Designing a minibinder for a Haloferacales fructose-bisphosphatase

The target is a fructose-bisphosphatase from the archaeal order Haloferacales, and the sequence here may be one domain of it. The binding site spans a helical surface and the neighboring strands and loops.

Target sequence: MTSDGSAADRLATCVTAAESGGEFALESFRSALAVETKDGPMDAVTEVDRAVQRHVVQQIAATHPGEPVVGEEDVTFDGTSDGATDGETASVDVLEAVPPSGPCWVVDPIDGTNNYVSGNANWVTSVAFCRDGDPVAAANYAPVTGDLYAADPSGATRDGVPVSVGERSDLDSFLVNPIFGSSPRHRRELLAAVETVLSSFGDLRRFGCAQAALSGVAAGELDAAVSTVELHDWDTAAGVCLVREAGGVVTDVHGGRWAPGDEGLIASNGKAHGELVTSFEPSAPSES

The starting binder has 63 residues and three helices: RRLTAKERIQATFAYVFEKNPEYADHLSDEEIKEAIDEFARLQEAGDIEGLRKSLADFGEAVR

The predicted pose of the binder on its target:
Amino acid sequence: MTSDGSAADRLATCVTAAESGGEFALESFRSALAVETKDGPMDAVTEVDRAVQRHVVQQIAATHPGEPVVGEEDVTFDGTSDGATDGETASVDVLEAVPPSGPCWVVDPIDGTNNYVSGNANWVTSVAFCRDGDPVAAANYAPVTGDLYAADPSGATRDGVPVSVGERSDLDSFLVNPIFGSSPRHRRELLAAVETVLSSFGDLRRFGCAQAALSGVAAGELDAAVSTVELHDWDTAAGVCLVREAGGVVTDVHGGRWAPGDEGLIASNGKAHGELVTSFEPSAPSES
Amino acid sequence: RRLTAKERIQATFAYVFEKNPEYADHLSDEEIKEAIDEFARLQEAGDIEGLRKSLADFGEAVR
Repeated sequence: MTSDGSAADRLATCVTAAESGGEFALESFRSALAVETKDGPMDAVTEVDRAVQRHVVQQIAATHPGEPVVGEEDVTFDGTSDGATDGETASVDVLEAVPPSGPCWVVDPIDGTNNYVSGNANWVTSVAFCRDGDPVAAANYAPVTGDLYAADPSGATRDGVPVSVGERSDLDSFLVNPIFGSSPRHRRELLAAVETVLSSFGDLRRFGCAQAALSGVAAGELDAAVSTVELHDWDTAAGVCLVREAGGVVTDVHGGRWAPGDEGLIASNGKAHGELVTSFEPSAPSES
Repeated sequence: RRLTAKERIQATFAYVFEKNPEYADHLSDEEIKEAIDEFARLQEAGDIEGLRKSLADFGEAVR
């Protein structure tokens, strides 16, 4: 009864919920209805995000009753939860952040929302399970390509095939993906990060989807993903699990152990992590 | 070609069981495969209560 169950139990829920939610989101992707809303495409994707999160959370609540959830919908649409109570299912505690102890699920119904709205394939439905603040099981599902990234203490896979971080150690060949949103601060930090990538590393990738970038690091498709700003727990938790279980390294911007809520994130293949930390250390730029 | 949900679940857990030989102390390879097939079947049928019970039983059995 009080047992958390095995990691395989948690992974099964991550995978099934991420696939179910992502396929639900795919039904509206590139649809005429989502493009033709009277209040614009961001209002249409907001409704889809809320519906997908409700769908995923309901599945989690049915399979793991009483366990709390952190999800983008409550942060994005706090007012929308007023009329849609949880009276239709067992009560679900929705938290603002992953607690430092106990179980917690982390859901991002559509990571890469601007890509989704634009019809770009780079978006992901993400589900993670955290225990005592640590992501320990995760699934990132990219429905357009049909790629499922999954991780638990057994390791990381893409569509059931084991993946590991890349082996590049030469900075001149490093593929680095900055992760930033669209606020003025994020844009300013992104400009600085892009300059750093192009000055000190091999090449820039900018997917516009945090979980896709982190999954790419885990699978060796990228060598690093970096942010110098605080990211939401749902932008990071699943991808952190994937990178770590694929043999990579995840730290805050100072090279310390990353935890949910930390400022910044550096995820890499581990072959040049110290150089990444040095290059992206948050300090006031004086000459660049 | 795009994999089905059953194919993804089966492939994912084939890897998990390869990496966790202690699961074989509690379930045979055939029992593990049967559990995975049941997850996929319950998910496809939309039987959420059945899936919850099956997941709980599996978690207890492999521990």

All structures and binding outcomes here are computed, and none has been checked by experiment. Each trial alters the best design so far, the working design, and is compared with it.

The binder's Gln43, in its second helix, rests against target Thr16. Does Gln43Lys reduce binding to the target? Yes, predicted binding falls, so glutamine stays. The variant has no reliable modeled placement, leaving the cause unclear.

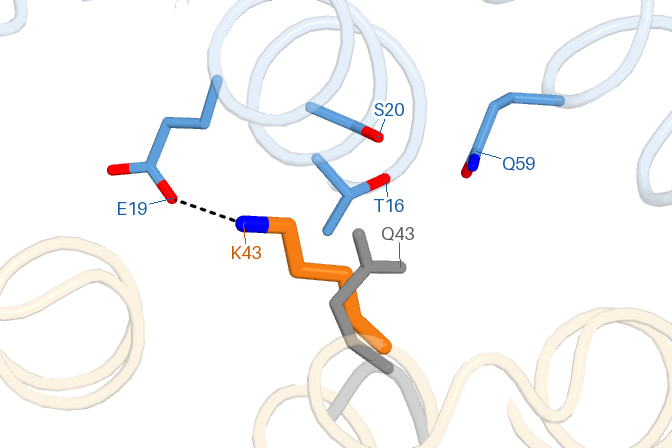
Gln43Lys near target Thr16, Glu19, Ser20 and Gln59, with the old side chain gray, the new one orange and target residues blue. Each close-up shows one of several predicted models, with close polar atoms joined by dashes; the text goes by what most predictions agree on, which may be fewer bonds.

In the binder's first helix, Ala11 lies against target Gly160, while Val16 grazes target Leu11 and Ser154. Does Ala11Met with Val16Asn improve binding? No, the pair worsens predicted binding and is dropped. No dependable pose emerges, and neither substitution can be blamed alone.

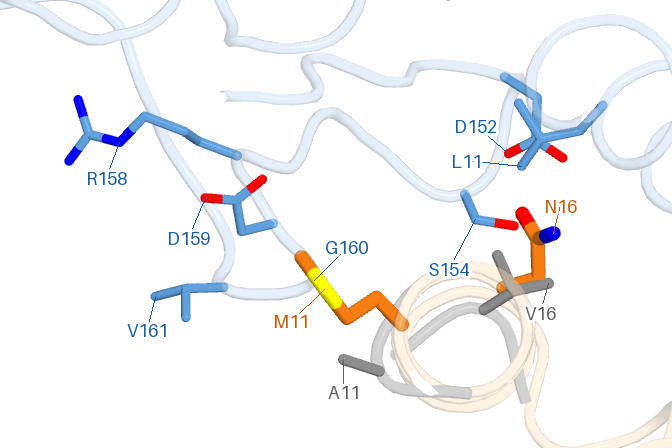
Ala11Met and Val16Asn laid onto the earlier pose, near target Leu11, Ser154 and Gly160.

The binder's loop residue Leu3 meets target Asp159, and its third-helix Leu55 meets target Ala12 and Thr63. Should Leu3Tyr with Leu55His be considered a gain-of-binding variant? No, it is predicted to lose binding, and both leucines remain. Its placement is uncertain. Polar histidine may suit leucine's packing site poorly, though the tyrosine could equally be responsible.

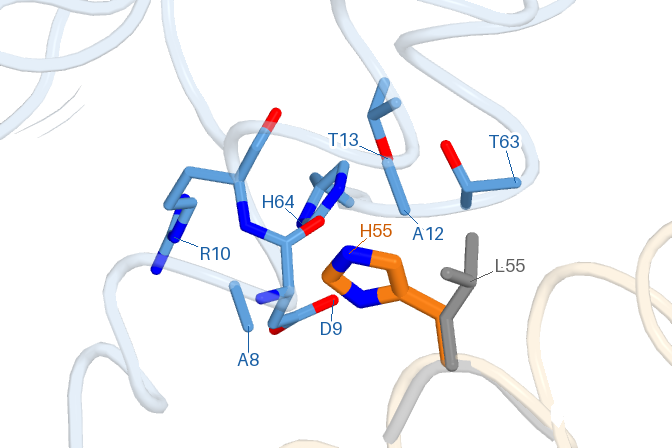
Leu55His laid onto the earlier pose, near target Ala12 and Thr63.

Asn20, in the loop after the binder's first helix, hydrogen-bonds to target Ser154. Does Asn20Arg reduce binding? No, it greatly increases predicted binding and joins the working design. Arginine lies along target Pro153 and Ser154 and hydrogen-bonds to the Pro153 backbone. Its length probably lets it pack against this loop while reaching a carbonyl oxygen. Elsewhere, binder Phe39 gains contact with target Ala12 and Thr16, while binder Tyr15 gives up its hydrogen bond to the Ser154 backbone.

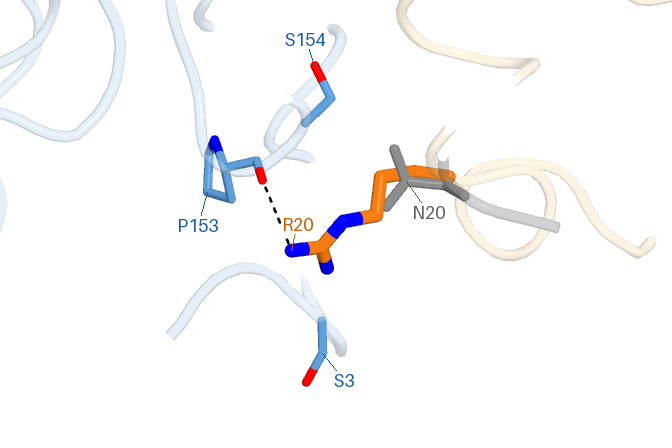
Asn20Arg beside target Pro153 and Ser154.

The binder's first-helix Thr12 lightly brushes a target patch including Leu11, Leu148 and Thr157, and its third-helix Arg52 leans on target Gln58 and Ala62. Does Thr12Tyr with Arg52Met improve binding? No, modeled binding is far worse, and the pair is discarded. The variant cannot be placed with confidence. Tyrosine may be too bulky for threonine's space, but its effect is not separated from methionine's.

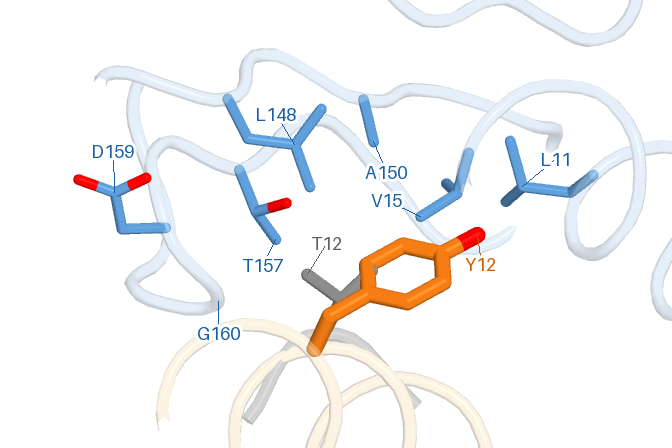
Thr12Tyr among target Leu11, Leu148, Ala150 and Thr157.

Ala5, in the binder's first helix, only just reaches target Glu19, while Phe39, in its second, covers target Ala12 and Thr16. Should Ala5Arg with Phe39Trp count as a gain-of-binding variant? No, it shows a large predicted loss and is set aside. Arg5 contacts target Glu23 and forms a salt bridge with Glu19, but Trp39 holds no lasting target contact. Lost aromatic packing may contribute, although either substitution could be costly.

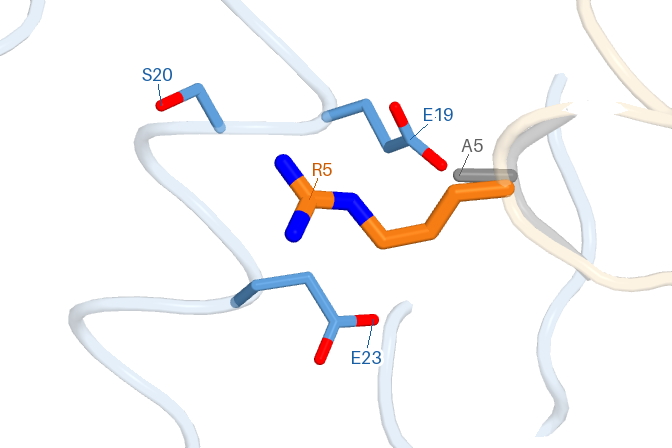
Ala5Arg near target Glu19, Ser20 and Glu23.

Phe58, in the binder's third helix, sits against target Ala8, Asp9 and Ala12. Does Phe58Ile reduce binding? Yes, computed binding drops sharply, so phenylalanine stays. There is no trustworthy pose to inspect, but a branched side chain may be unable to cover this stretch of helix as a flat ring does.

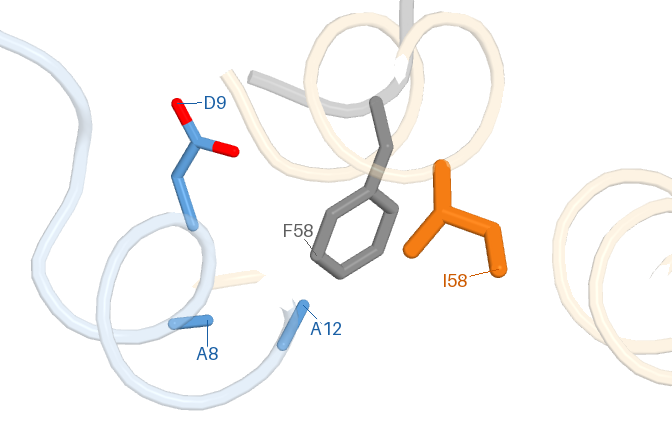
Phe58Ile beside target Ala8, Asp9 and Ala12.

Return to binder Arg52, resting on target Gln58 and Ala62. Does Arg52Asn improve binding? No, it makes predicted binding worse, and the working design is unchanged. Asparagine touches target Gln59, Ala62 and Thr63, while binder Gln43 loses a hydrogen bond to target Ser20. Other contacts are gained, so this exchange does not clearly explain the decline.

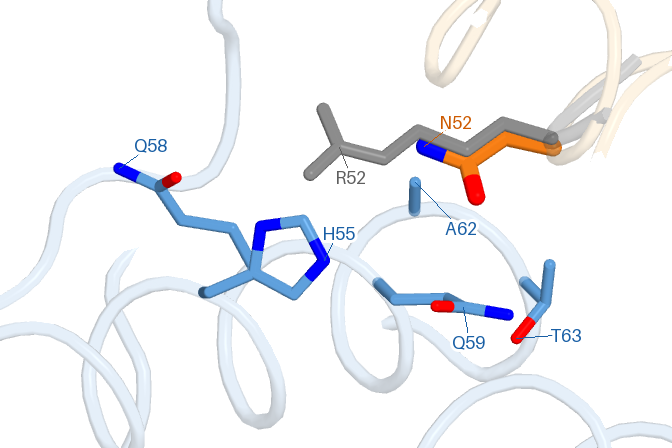
Arg52Asn near target Gln58, Gln59, Ala62 and Thr63.

One helical turn beyond Arg52, binder Ala56 skims target Thr63. Should Arg52Asn with Ala56Ile be considered a gain-of-binding variant? Yes, it gains predicted binding, and both substitutions enter the working design. Asn52 contacts target Ala62 and Thr63, and Ile56 settles against Thr63. Since Arg52Asn alone fares worse, isoleucine makes the difference in this pairing, probably by extending a nonpolar surface to a threonine that alanine hardly reaches.

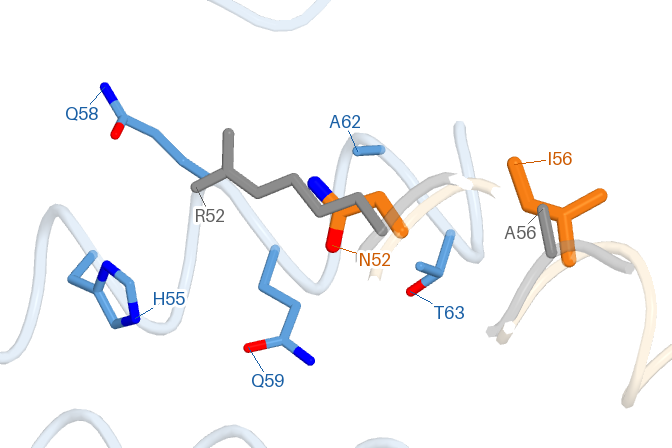
Arg52Asn and Ala56Ile near target Gln59, Ala62 and Thr63.

Binder Ala5 still makes only glancing contact with target Glu19. Does Ala5Arg by itself reduce binding? Yes, it greatly reduces predicted binding, and alanine is kept. Arginine forms a salt bridge with target Glu23, but binder Arg2 loses its packing against target Gly146, and binder Gln43 its bond to target Ser20. The long side chain may disturb the nearby Arg2, which already pairs with Glu23.

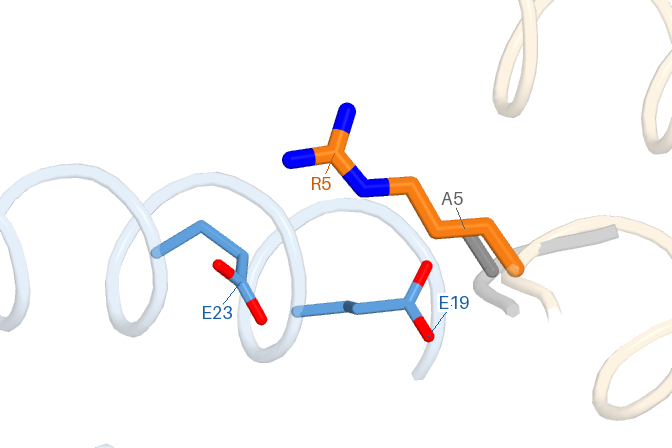
Ala5Arg beside target Glu19 and Glu23.

Binder Asp25 lies in a loop with no persistent target contact, and Ala5 remains at the edge of target Glu19. Does Ala5Arg with Asp25Arg improve binding? No, predicted binding is far worse, and neither is retained. Arg5 touches target Glu23, Arg25 finds no steady partner, and binder Phe39 slips off target Ala12. Given the previous trial, Ala5Arg could account for the loss.

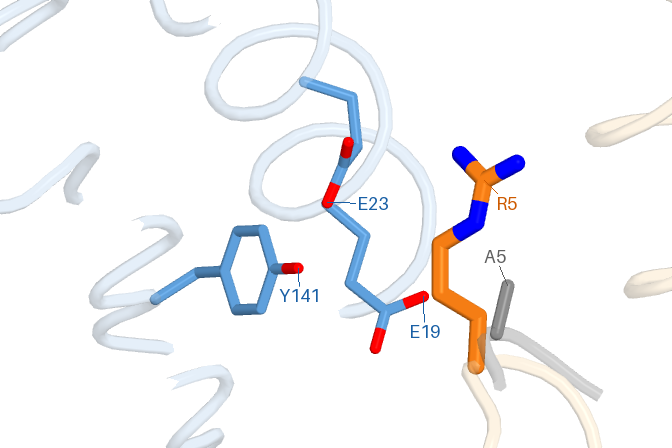
Ala5Arg near target Glu19, Glu23 and Tyr141.

The binder's loop residue Tyr23 rests on target Ala8. Should Tyr23Gln count as a gain-of-binding variant? No, its predicted effect is about neutral, so tyrosine stays. Glutamine hydrogen-bonds to the Ala8 backbone. Binder Tyr15 and Val16 gain hydrogen bonds to target Ser154, while binder Arg20 loses its bond to target Pro153, and these changes may roughly cancel.

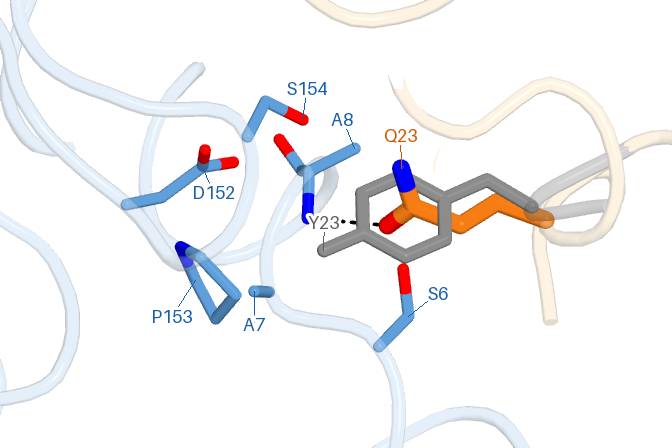
Tyr23Gln near target Ala8, Pro153 and Ser154.

Consider binder Ala5 again, just within reach of target Glu19. Does Ala5Asp reduce binding? No, predicted binding holds about level, and the working design keeps alanine. Aspartate touches Glu19 and puts its negative charge near both that residue and target Glu23. Charge alone would favor arginine over aspartate, so side-chain size may matter more here.

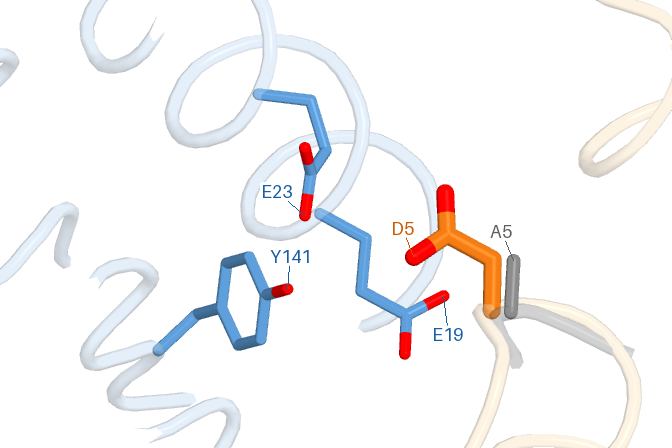
Ala5Asp near target Glu19, Glu23 and Tyr141.

The ring of binder Phe58 spans target Ala8, Asp9 and Ala12. Does Phe58Leu improve binding? No, it worsens computed binding and is not adopted. Of those partners, leucine keeps only Asp9, and a new backbone hydrogen bond between binder Arg63 and target Ser6 apparently cannot compensate. Being nonpolar seems insufficient without the ring's breadth.

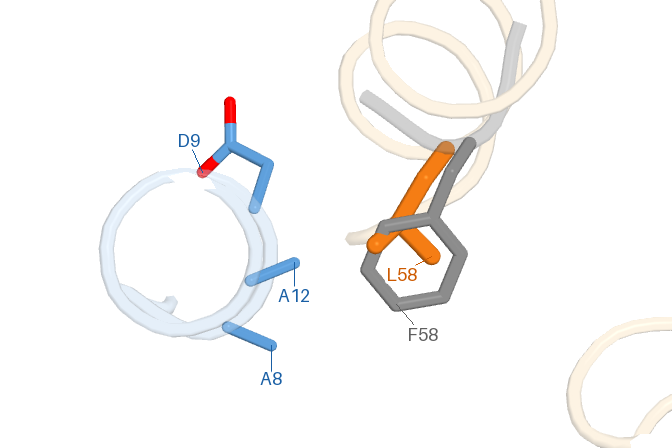
Phe58Leu beside target Ala8, Asp9 and Ala12.

Stay with binder Phe58 on that same target patch. Should Phe58Lys be considered a gain-of-binding variant? No, it is predicted to lose a great deal of binding, and phenylalanine remains. Lysine makes no stable target contact, the binder shifts position, and its Gln43 loses hydrogen bonds to target Thr16 and Ser20. A flexible, charged chain probably cannot anchor the helix over these alanines.

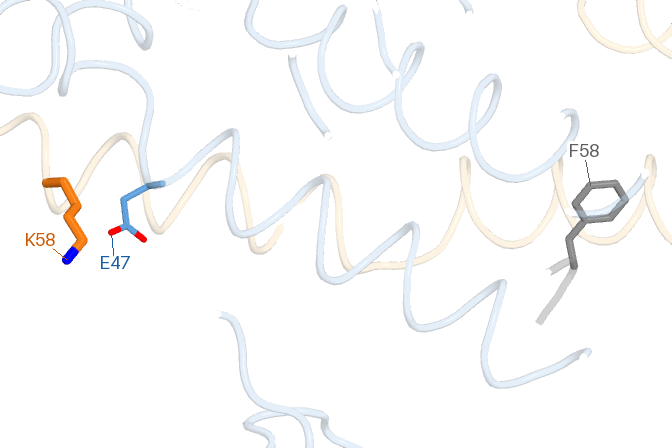
Phe58Lys with target Glu47, the old binder laid onto the new pose.

Ile9, in the binder's first helix, lightly touches target Val15, Thr16 and Glu19. Does Ile9Met reduce binding? Yes, predicted binding falls steeply, so isoleucine stays. Methionine presses against Thr16, while binder Phe39 loses contact with target Ala12 and binder Gln43 loses its bond to target Ser20. The longer chain may crowd these residues, which also meet at Thr16.

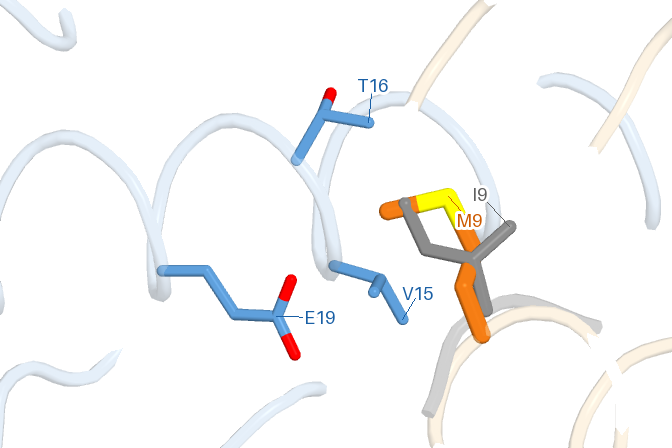
Ile9Met beside target Val15, Thr16 and Glu19.

The best design overall carries Asn20Arg, Arg52Asn and Ala56Ile. It is predicted to bind far better than the start, with a confidently modeled interface.

Final sequence: RRLTAKERIQATFAYVFEKRPEYADHLSDEEIKEAIDEFARLQEAGDIEGLNKSLIDFGEAVR

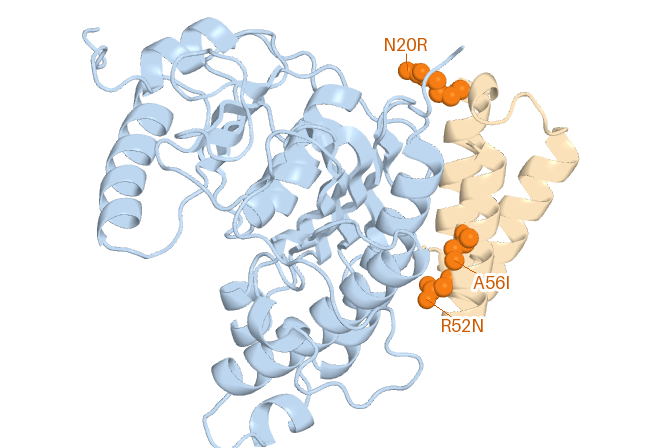
The final complex, with the target pale blue, the binder pale orange and side chains that differ from the start as orange spheres.

What does this target want from a binder? The predictions favor arginine at binder position 20, reaching the target loop at Pro153 and Ser154, and phenylalanine at 58, covering target Ala8, Asp9 and Ala12. They also favor nonpolar isoleucine at 56 against target Thr63, with asparagine at 52 supported only in its company.

In the modeled interface, binder Phe13, Phe39 and Leu55 supply nonpolar packing around target Ala12, and binder Gln43 hydrogen-bonds to target Thr16 and Ser20. Binder Arg2 and Arg8 form salt bridges with target Glu23 and Glu19, respectively, although no trial tests either arginine.

The predictions argue against replacing binder Phe58 with isoleucine, leucine or lysine, and against lysine at 43, methionine at 9 or arginine at 5. At lightly touching positions such as 5 and 9, they favor compact side chains, even when a longer one offers closer packing or a new salt bridge.